A histidine on one of the target's helices marked the site, with a tyrosine and arginines as neighbours and two short glycine-containing loops nearby. The target was an HTH araC/xylS-type domain-containing protein from Actinomycetes, and the binder was a nanobody (VHH).

Target sequence: MSIARHRQTRPDTAETSGAAELSASETAAEQAARLLTEAPERDWRLRDLAALVHLSVSQLGRVFAQRFGMPPMRYLAHVRARRLAELLVETDLPIGVAMSRVGWHSRGHAARQFTAIVGVSPSNYRRTAVDRTICSETNTRSSASPGSPATRPGAP

Starting nanobody: QVQLVESGGGLVQAGDSLRVSCAGSGFAFDLMPMGWFRQAPGKEREFVASINIVDLTAYADSVRGRFTISRDNAESMMYLQMNSLKPEDTAVYYCAAANRIPGGELGEEDYDYWGQGTQVTVSS

The predicted pose of the binder on its target:
Amino acid sequence: MSIARHRQTRPDTAETSGAAELSASETAAEQAARLLTEAPERDWRLRDLAALVHLSVSQLGRVFAQRFGMPPMRYLAHVRARRLAELLVETDLPIGVAMSRVGWHSRGHAARQFTAIVGVSPSNYRRTAVDRTICSETNTRSSASPGSPATRPGAP
Amino acid sequence: QVQLVESGGGLVQAGDSLRVSCAGSGFAFDLMPMGWFRQAPGKEREFVASINIVDLTAYADSVRGRFTISRDNAESMMYLQMNSLKPEDTAVYYCAAANRIPGGELGEEDYDYWGQGTQVTVSS
């Protein structure tokens, strides 16, 4: 595809200039979040992300948390969890394959991260999502949550 | 920085419905668990409802079946639809957001960001 047609090719090392041109005045924190959101499957390291947005690791951490309310690597874990949740509902992929698609290559680690963020295991999420869909269609209410024990953090 | 602004409170009669709203900015709205808490005069703030990043919800027993939490990530809004209101529901209602990975019970202490509250008064 023509570089000039999709995203202005940076004629040189104008990634900072290009980001501002393409997204209006994007901050470094916003650029970092966009990178994590667009390519969560990439093996991100905090130092690599910081380098891409031309900040030190400590500078990135501060401005990112100020803008997004959480550190960059936690942000990434949440993006991965949400994308995995979408894949588990929208596809029949084996759970391990879906985990790999979002950048989690250790199944045990992925399951622990997903469960910590979502409150239920990946397999239980897939199963209960089907139940929620059936309930919504029957009740005509999309928010007919079962008040599930699986969301235990808010139960008491 | 993170800001949460509640609106929609007011005075209603017992049995009425009311929807309160929470506008969020300065954070990754769709990636943080959120909730509603309330505080009646002279009482401790108590949990009302929560919604996580995949829209799993939980409710306090006192409101289950009457209140519905929801959110619209595209508009960065969270809502609490309150039906069949009782005088006991009179309180300041607060929205809150957590910057923690939930690994167990999510109590009031797990929420890092809070709005200023909106008053709901239910008369007999």

Every effect described here came from comparing predictions, so structures and outcomes alike were computed, not measured. Residues are numbered sequentially along each chain, not by an antibody scheme.

At the start, all three of the nanobody's binding loops (CDRs) reached that histidine, target His78, through Leu31 in CDR1, Ile53 in CDR2 and Ile101 in CDR3. Each variant was built on the best design so far, called the current lead.

## Variant 1: p.Gly103Pro

The prediction for p.Gly103Pro, in CDR3, placed it above the starting design, making it the current lead. Neither residue made a steady target contact, but the pose moved: binder Asn99 gained a backbone hydrogen bond to target His78, while binder Ile101 stopped packing against target Arg74, Ala116 and Ile117. Proline restricts the backbone, so it may have helped by shaping the loop.

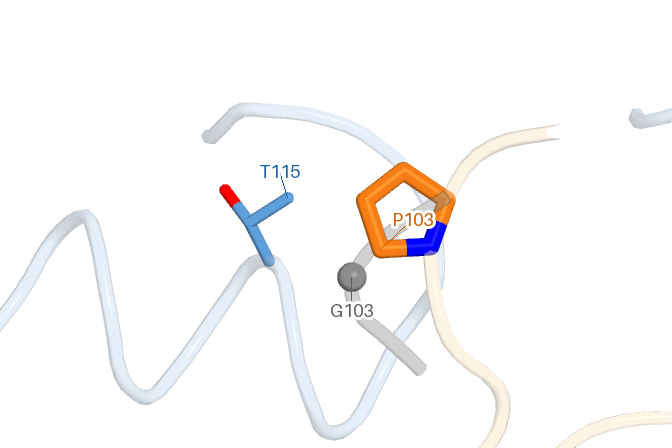
The p.Gly103Pro site near target Thr115, with the old binder laid onto the new pose, the old residue gray, the new one orange and the target blue. Each close-up shows one of several predicted models, with close polar atoms joined by dashes; the description keeps to bonds found in a majority of the models.

## Variant 2: p.Ile101Thr

As a result of p.Ile101Thr, in CDR3, predicted affinity was neither gained nor lost, and the lead stood. A backbone-to-backbone hydrogen bond with target Ala116 gave way to a bond to the backbone of target Ile117, apparently an even trade.

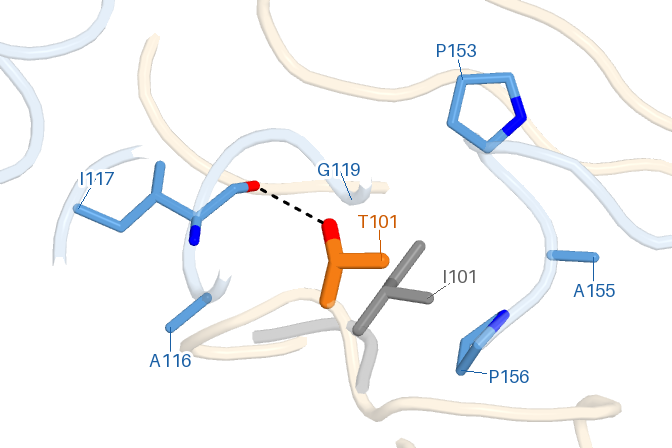
The p.Ile101Thr site with target Ala116, Ile117 and Gly119.

## Variant 3: p.Ile51Phe

Modelled binding after p.Ile51Phe, in CDR2, was far worse than that of the current lead. Ile51 had no steady target contact, and the variant could not be placed reliably, so contacts offered no explanation. The larger ring may have disturbed the nanobody's own packing beneath the loop.

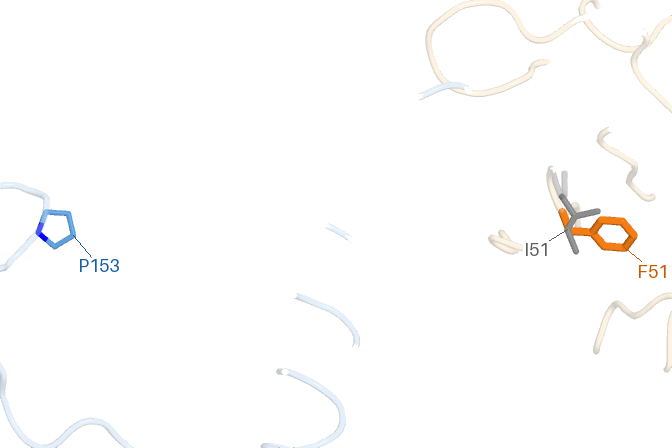
The p.Ile51Phe site with target Pro153.

## Variant 4: p.Met32Phe

With p.Met32Phe made in CDR1, recognition of the target was predicted to improve, and the mutation was kept. Both side chains lay against target Gly69 and Met70. Glycine leaves its backbone exposed, and a flat, rigid ring probably covered that surface better than flexible methionine.

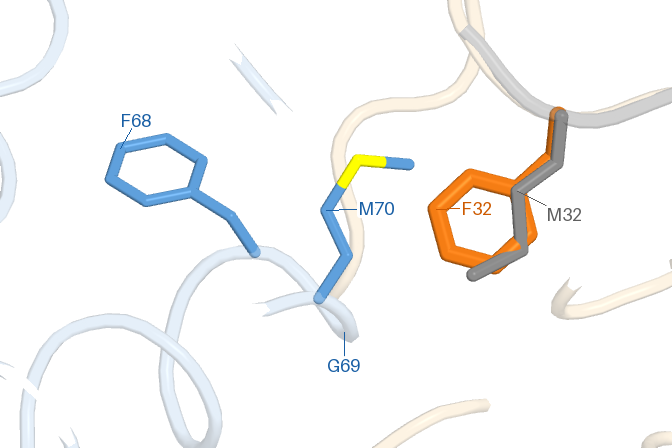
The p.Met32Phe site beside target Phe68, Gly69 and Met70.

## Variant 5: p.Phe32Leu

When p.Phe32Leu was introduced into the current lead, computed binding declined sharply. Leucine reached target Met70 but not Gly69, and binder Ala28 lost both its backbone hydrogen bond and its packing with target Phe68. New contacts elsewhere did not compensate, suggesting that hydrophobicity alone was not enough here.

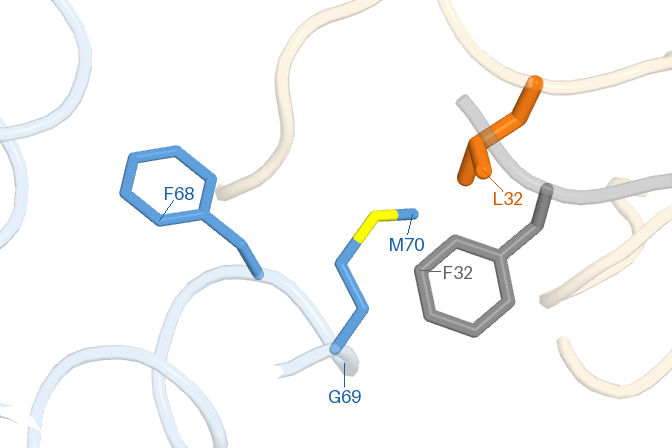
The p.Phe32Leu site beside target Phe68, Gly69 and Met70.

## Variant 6: p.Val54Met

The prediction for p.Val54Met, in CDR2, placed it far below the current lead. Valine had nestled among target Ala85, Val118 and Tyr125, whereas methionine yielded no dependable pose. A hydrophobic patch that suited a short, branched side chain may have lacked room for a longer one.

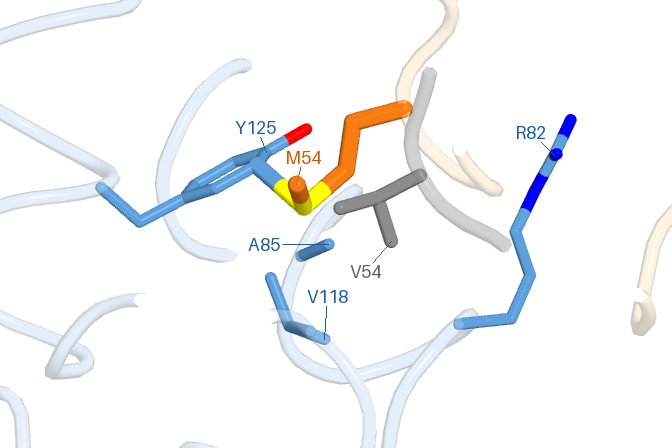
The p.Val54Met site with target Arg82, Ala85, Val118 and Tyr125.

## Variant 7: p.Ile101Thr

As a result of p.Ile101Thr, now on the lead carrying Phe32, predicted affinity was gained, and the mutation was carried forward. Isoleucine had rested on target Ala116 and Ile117. Threonine hydrogen-bonded to the backbone of target Ile117 and lay against Val118 and Gly119. The same mutation had been neutral earlier, so the pose adopted with Phe32 probably positioned it better.

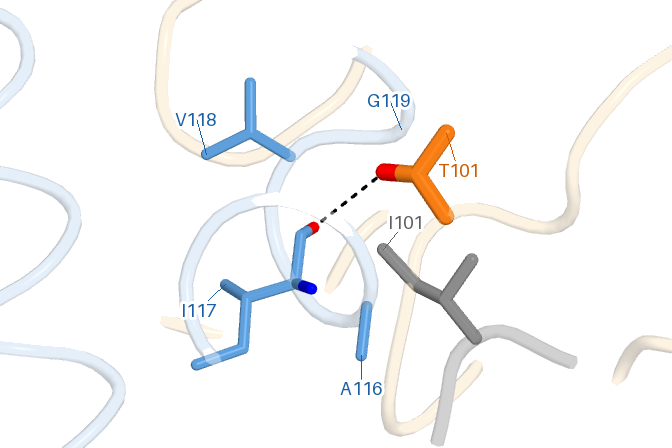
The p.Ile101Thr site along target Ala116, Ile117, Val118 and Gly119.

## Variant 8: p.Asn99Gln

Modelled binding after p.Asn99Gln, in CDR3, was on par with that of the current lead, which stayed unchanged. Glutamine kept the backbone bond to target His78, added hydrogen bonds to target Arg74 and the Gly69 backbone, and leaned on Arg74. The cost of ordering and desolvating a longer polar side chain may have cancelled these gains.

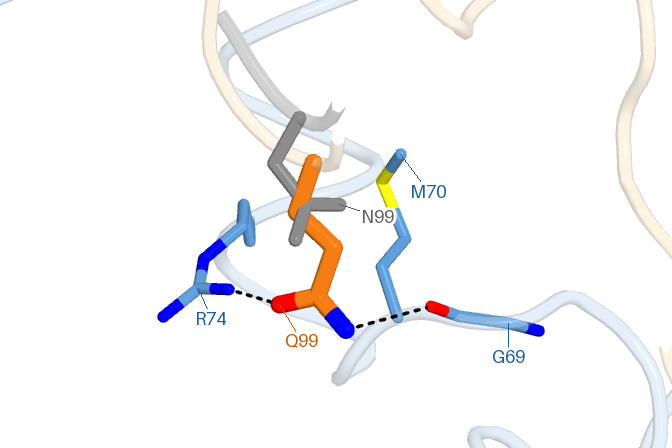
The p.Asn99Gln site with target Gly69, Met70 and Arg74.

## Variant 9: p.Asn99Gln/p.Arg100Phe/p.Glu108Pro

With p.Asn99Gln/p.Arg100Phe/p.Glu108Pro made in CDR3, recognition was predicted to improve, and all three entered the lead. Gln99 repeated its contacts from the previous variant and also met target Met70. Arg100 had packed only against target Ala116, whereas Phe100 spanned Arg74, Ala116 and Ile117 without bringing a positive charge near that arginine. Position 108 made no steady contact before or after, and binder Asp30 lost its backbone bond to target Arg82. Gln99 alone had been neutral, but no single mutation could be credited.

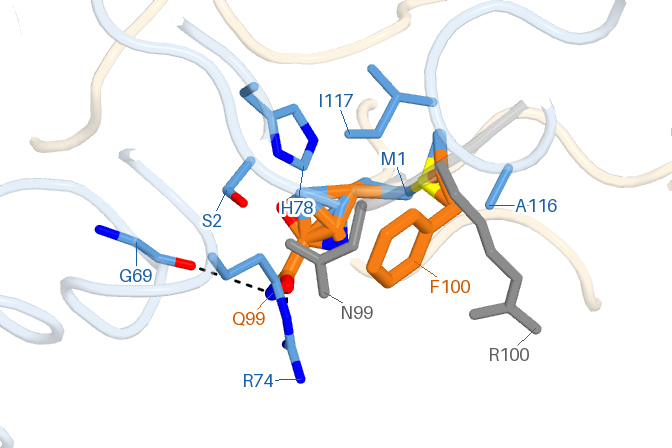
The p.Asn99Gln/p.Arg100Phe sites with target Gly69, Arg74, His78, Ala116 and Ile117.

## Variant 10: p.Phe32Ile

When p.Phe32Ile was introduced into CDR1, computed binding fell steeply. Like leucine, isoleucine held on to target Met70 but lost Gly69, supporting the idea that a branched side chain could not replace the ring's flat face.

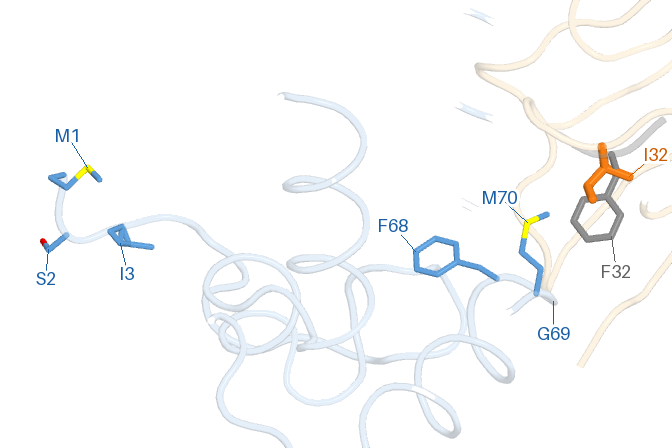
The p.Phe32Ile site beside target Phe68, Gly69 and Met70.

## Variant 11: p.Gly26Pro

The prediction for p.Gly26Pro, in CDR1, placed it below the current lead. Glycine had only grazed target Gln66 through Gly69. Proline gained a backbone hydrogen bond to target Arg67, but binder Gln99 lost its bond to target Gly69. Stiffening this loop may have pulled the interface out of alignment.

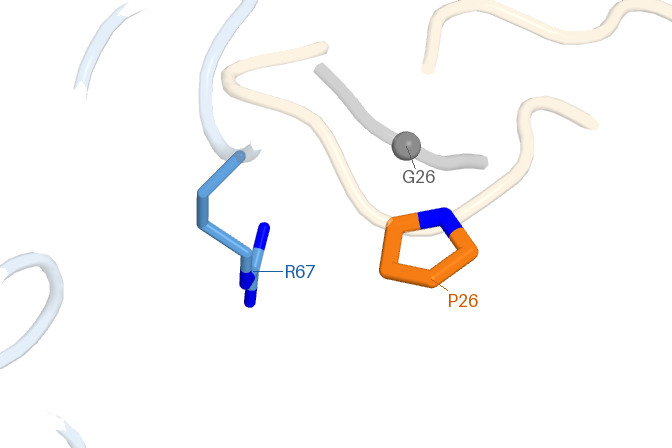
The p.Gly26Pro site near target Arg67, with the old binder laid onto the new pose.

## Variant 12: p.Thr101Gly

As a result of p.Thr101Gly, predicted affinity was lost relative to the lead. Threonine's hydrogen bonds to target Ala116 and Ile117 disappeared, as did its packing against Val118 and Gly119, leaving faint contact with His78 and Ala116. Without a side chain, this part of CDR3 was probably too mobile to stay seated.

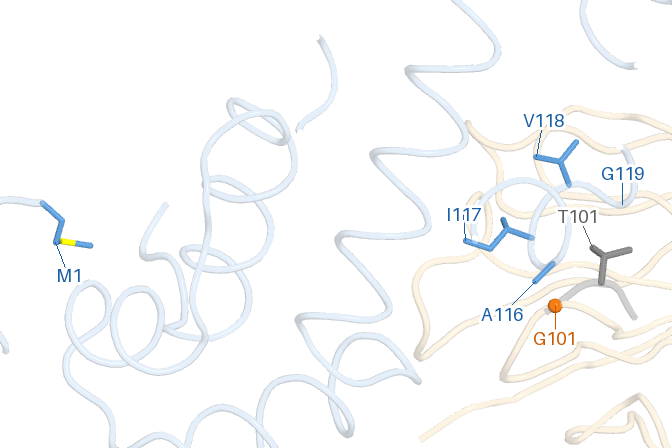
The p.Thr101Gly site along target Ala116 through Gly119.

## Variant 13: p.Phe27Tyr/p.Leu31Phe/p.Phe100Ile

Modelled binding after p.Phe27Tyr/p.Leu31Phe/p.Phe100Ile was far worse than that of the current lead. In CDR1, position 27 remained peripheral, while Phe31 extended leucine's contacts with target Tyr75 and His78 to Val79 and Arg82. In CDR3, Ile100 lost target Ala116 and Ile117 and scarcely reached Arg74, and binder Gln99 lost its bond to target His78. The CDR3 losses were a plausible cause, though the mutations were not tested separately.

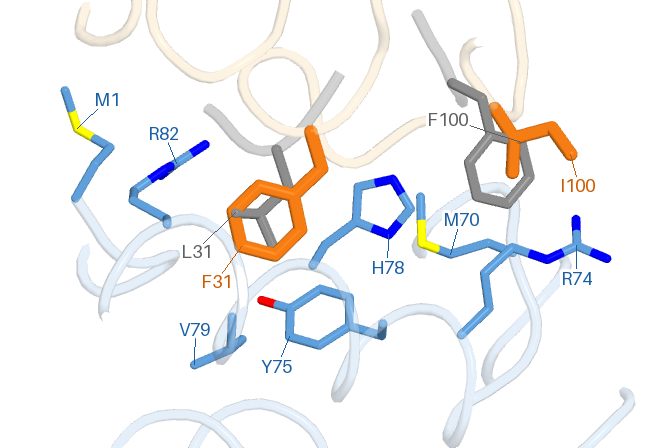
The p.Leu31Phe/p.Phe100Ile sites with target Arg74, Tyr75, His78, Val79 and Arg82.

## Variant 14: p.Phe32Leu

With p.Phe32Leu made on the lead with its remodelled CDR3, recognition was predicted to deteriorate severely. Target Gly69 was again uncovered while the Met70 contact remained, and a new backbone bond from binder Leu31 to target His78 did not make up for it. The preference for phenylalanine thus held in both backgrounds.

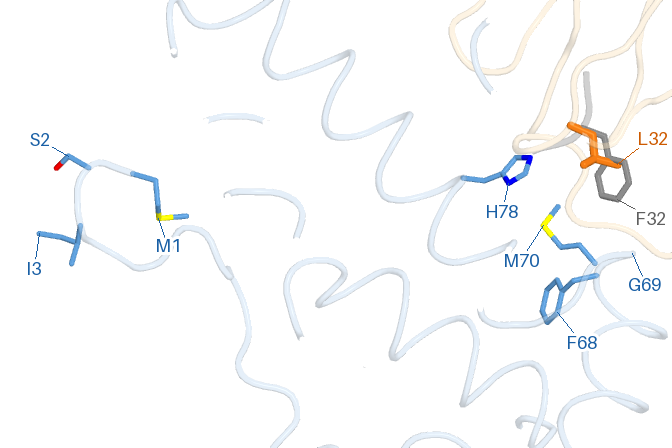
The p.Phe32Leu site with target Phe68, Gly69, Met70 and His78.

## Variant 15: p.Asn52Tyr

When p.Asn52Tyr was introduced into CDR2, computed binding declined greatly. Asparagine had hydrogen-bonded to the backbone of target Val118. Tyrosine instead lay on target Val118 and Gly119, and binder Thr101 lost its packing there. The ring seemed to sacrifice a polar bond merely to displace a neighbour.

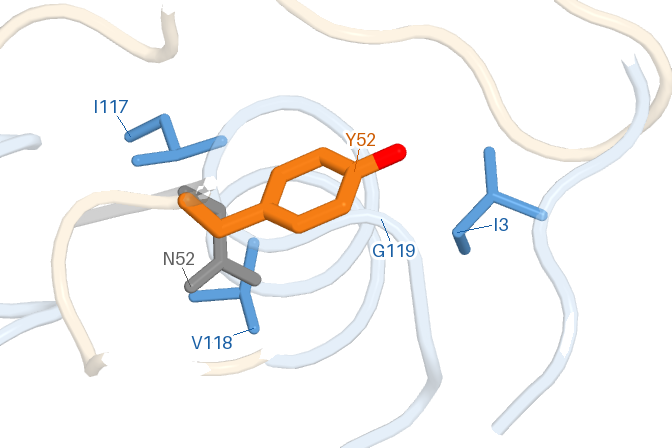
The p.Asn52Tyr site near target Ile117, Val118 and Gly119, with the old binder laid onto the new pose.

## Variant 16: p.Ala28Asn/p.Phe29Met/p.Phe100Met

The prediction for p.Ala28Asn/p.Phe29Met/p.Phe100Met placed it far below the current lead. In CDR1, Asn28 lost alanine's backbone bond and packing with target Phe68 and only brushed Tyr75. Position 29 had no steady target contact either way, though it may have supported the loop. In CDR3, Met100 kept phenylalanine's partners, but Gln99 lost its bond to target Gly69. Crowding at position 28 was one possible cause among the three changes.

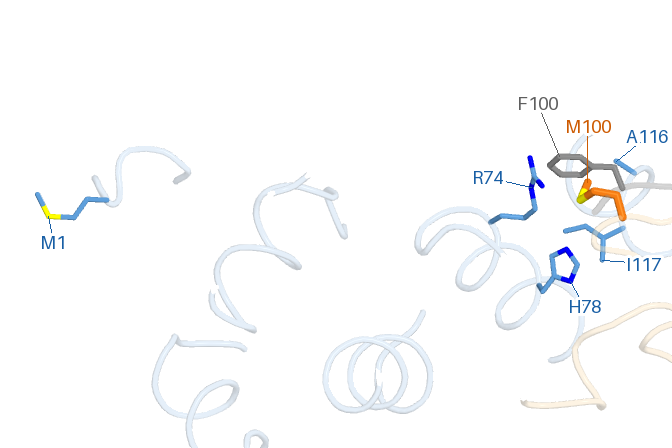
The p.Phe100Met site with target Arg74, His78, Ala116 and Ile117.

## Variant 17: p.Thr101Ser

As a result of p.Thr101Ser, predicted affinity was gained, and this variant became the lead. Serine kept the backbone-to-backbone bond with target Ala116 and added one with Gly119, giving up threonine's packing and its bond to Ile117. Binder Pro103 also settled against target Thr115. Removing a methyl group may have let the two backbones approach more closely, without the looseness of glycine.

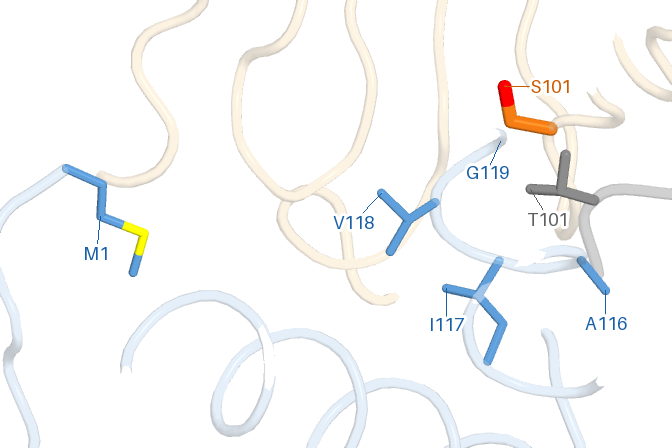
The p.Thr101Ser site along target Ala116 through Gly119.

## Variant 18: p.Ala58Arg/p.Ser101Met/p.Pro102Val

Modelled binding after p.Ala58Arg/p.Ser101Met/p.Pro102Val was far worse than that of the current lead. Position 58 in CDR2 still had no steady contact, and position 102 in CDR3 stayed marginal. Met101 exchanged serine's backbone bonds for packing against target Arg74, His78 and Ile117, while binder Gln99 lost its bonds to the first two and binder Phe100 left target Ala116. Methionine may have intruded on its neighbours, although its effect was not isolated.

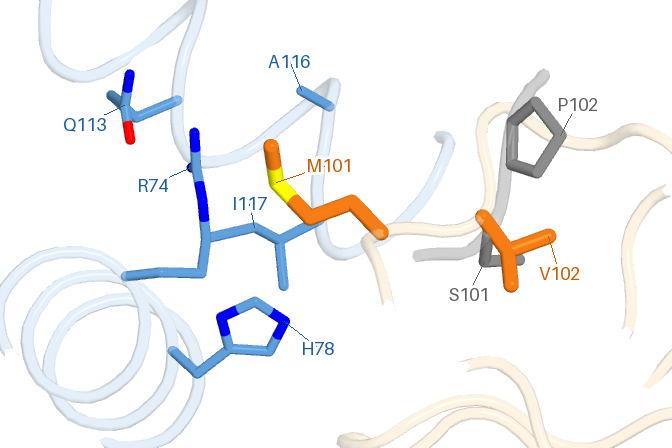
The p.Ser101Met/p.Pro102Val sites near target Arg74, His78, Ala116 and Ile117, with the old binder laid onto the new pose.

## What the predictions favored

Variant 17 was the best design overall, with a confidently modelled interface and predicted binding far better than at the start. It carried p.Met32Phe/p.Asn99Gln/p.Arg100Phe/p.Ile101Ser/p.Gly103Pro/p.Glu108Pro.

Final nanobody: QVQLVESGGGLVQAGDSLRVSCAGSGFAFDLFPMGWFRQAPGKEREFVASINIVDLTAYADSVRGRFTISRDNAESMMYLQMNSLKPEDTAVYYCAAAQFSPPGELGPEDYDYWGQGTQVTVSS

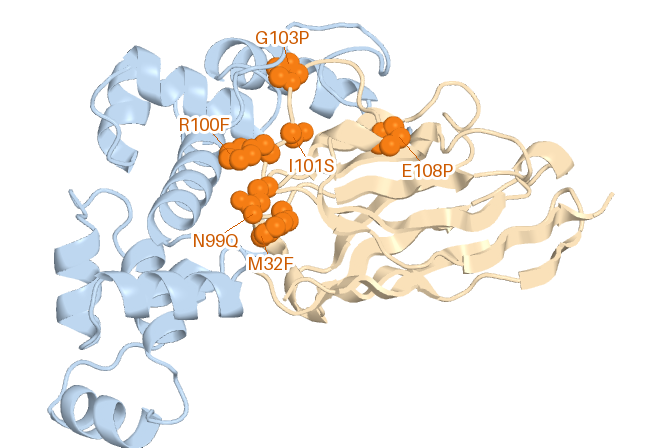
The whole final complex, with the target pale blue, the binder pale orange and side chains that differ from the start as orange spheres.

In CDR1, the predictions favored a flat aromatic Phe32 over target Gly69 and Met70. Around it, small Ala28 paired with the backbone of target Phe68, Leu31 covered target Tyr75 and His78, and Asp30 formed a salt bridge with target Arg82. In CDR2, they favored compact residues: Asn52 bonding to the backbone of target Val118, and Val54 against target Ala85 and Tyr125.

In CDR3, they favored small, polar Ser101 along the target's backbone and proline at 103. Gln99 and Phe100, which arrived together with Pro108, supplied hydrogen bonds and a broad ring around target Arg74. The predictions disfavored branched aliphatic side chains at binder position 32, the bulkier replacements tried at 51, 52 and 54, proline at 26 and glycine at 101.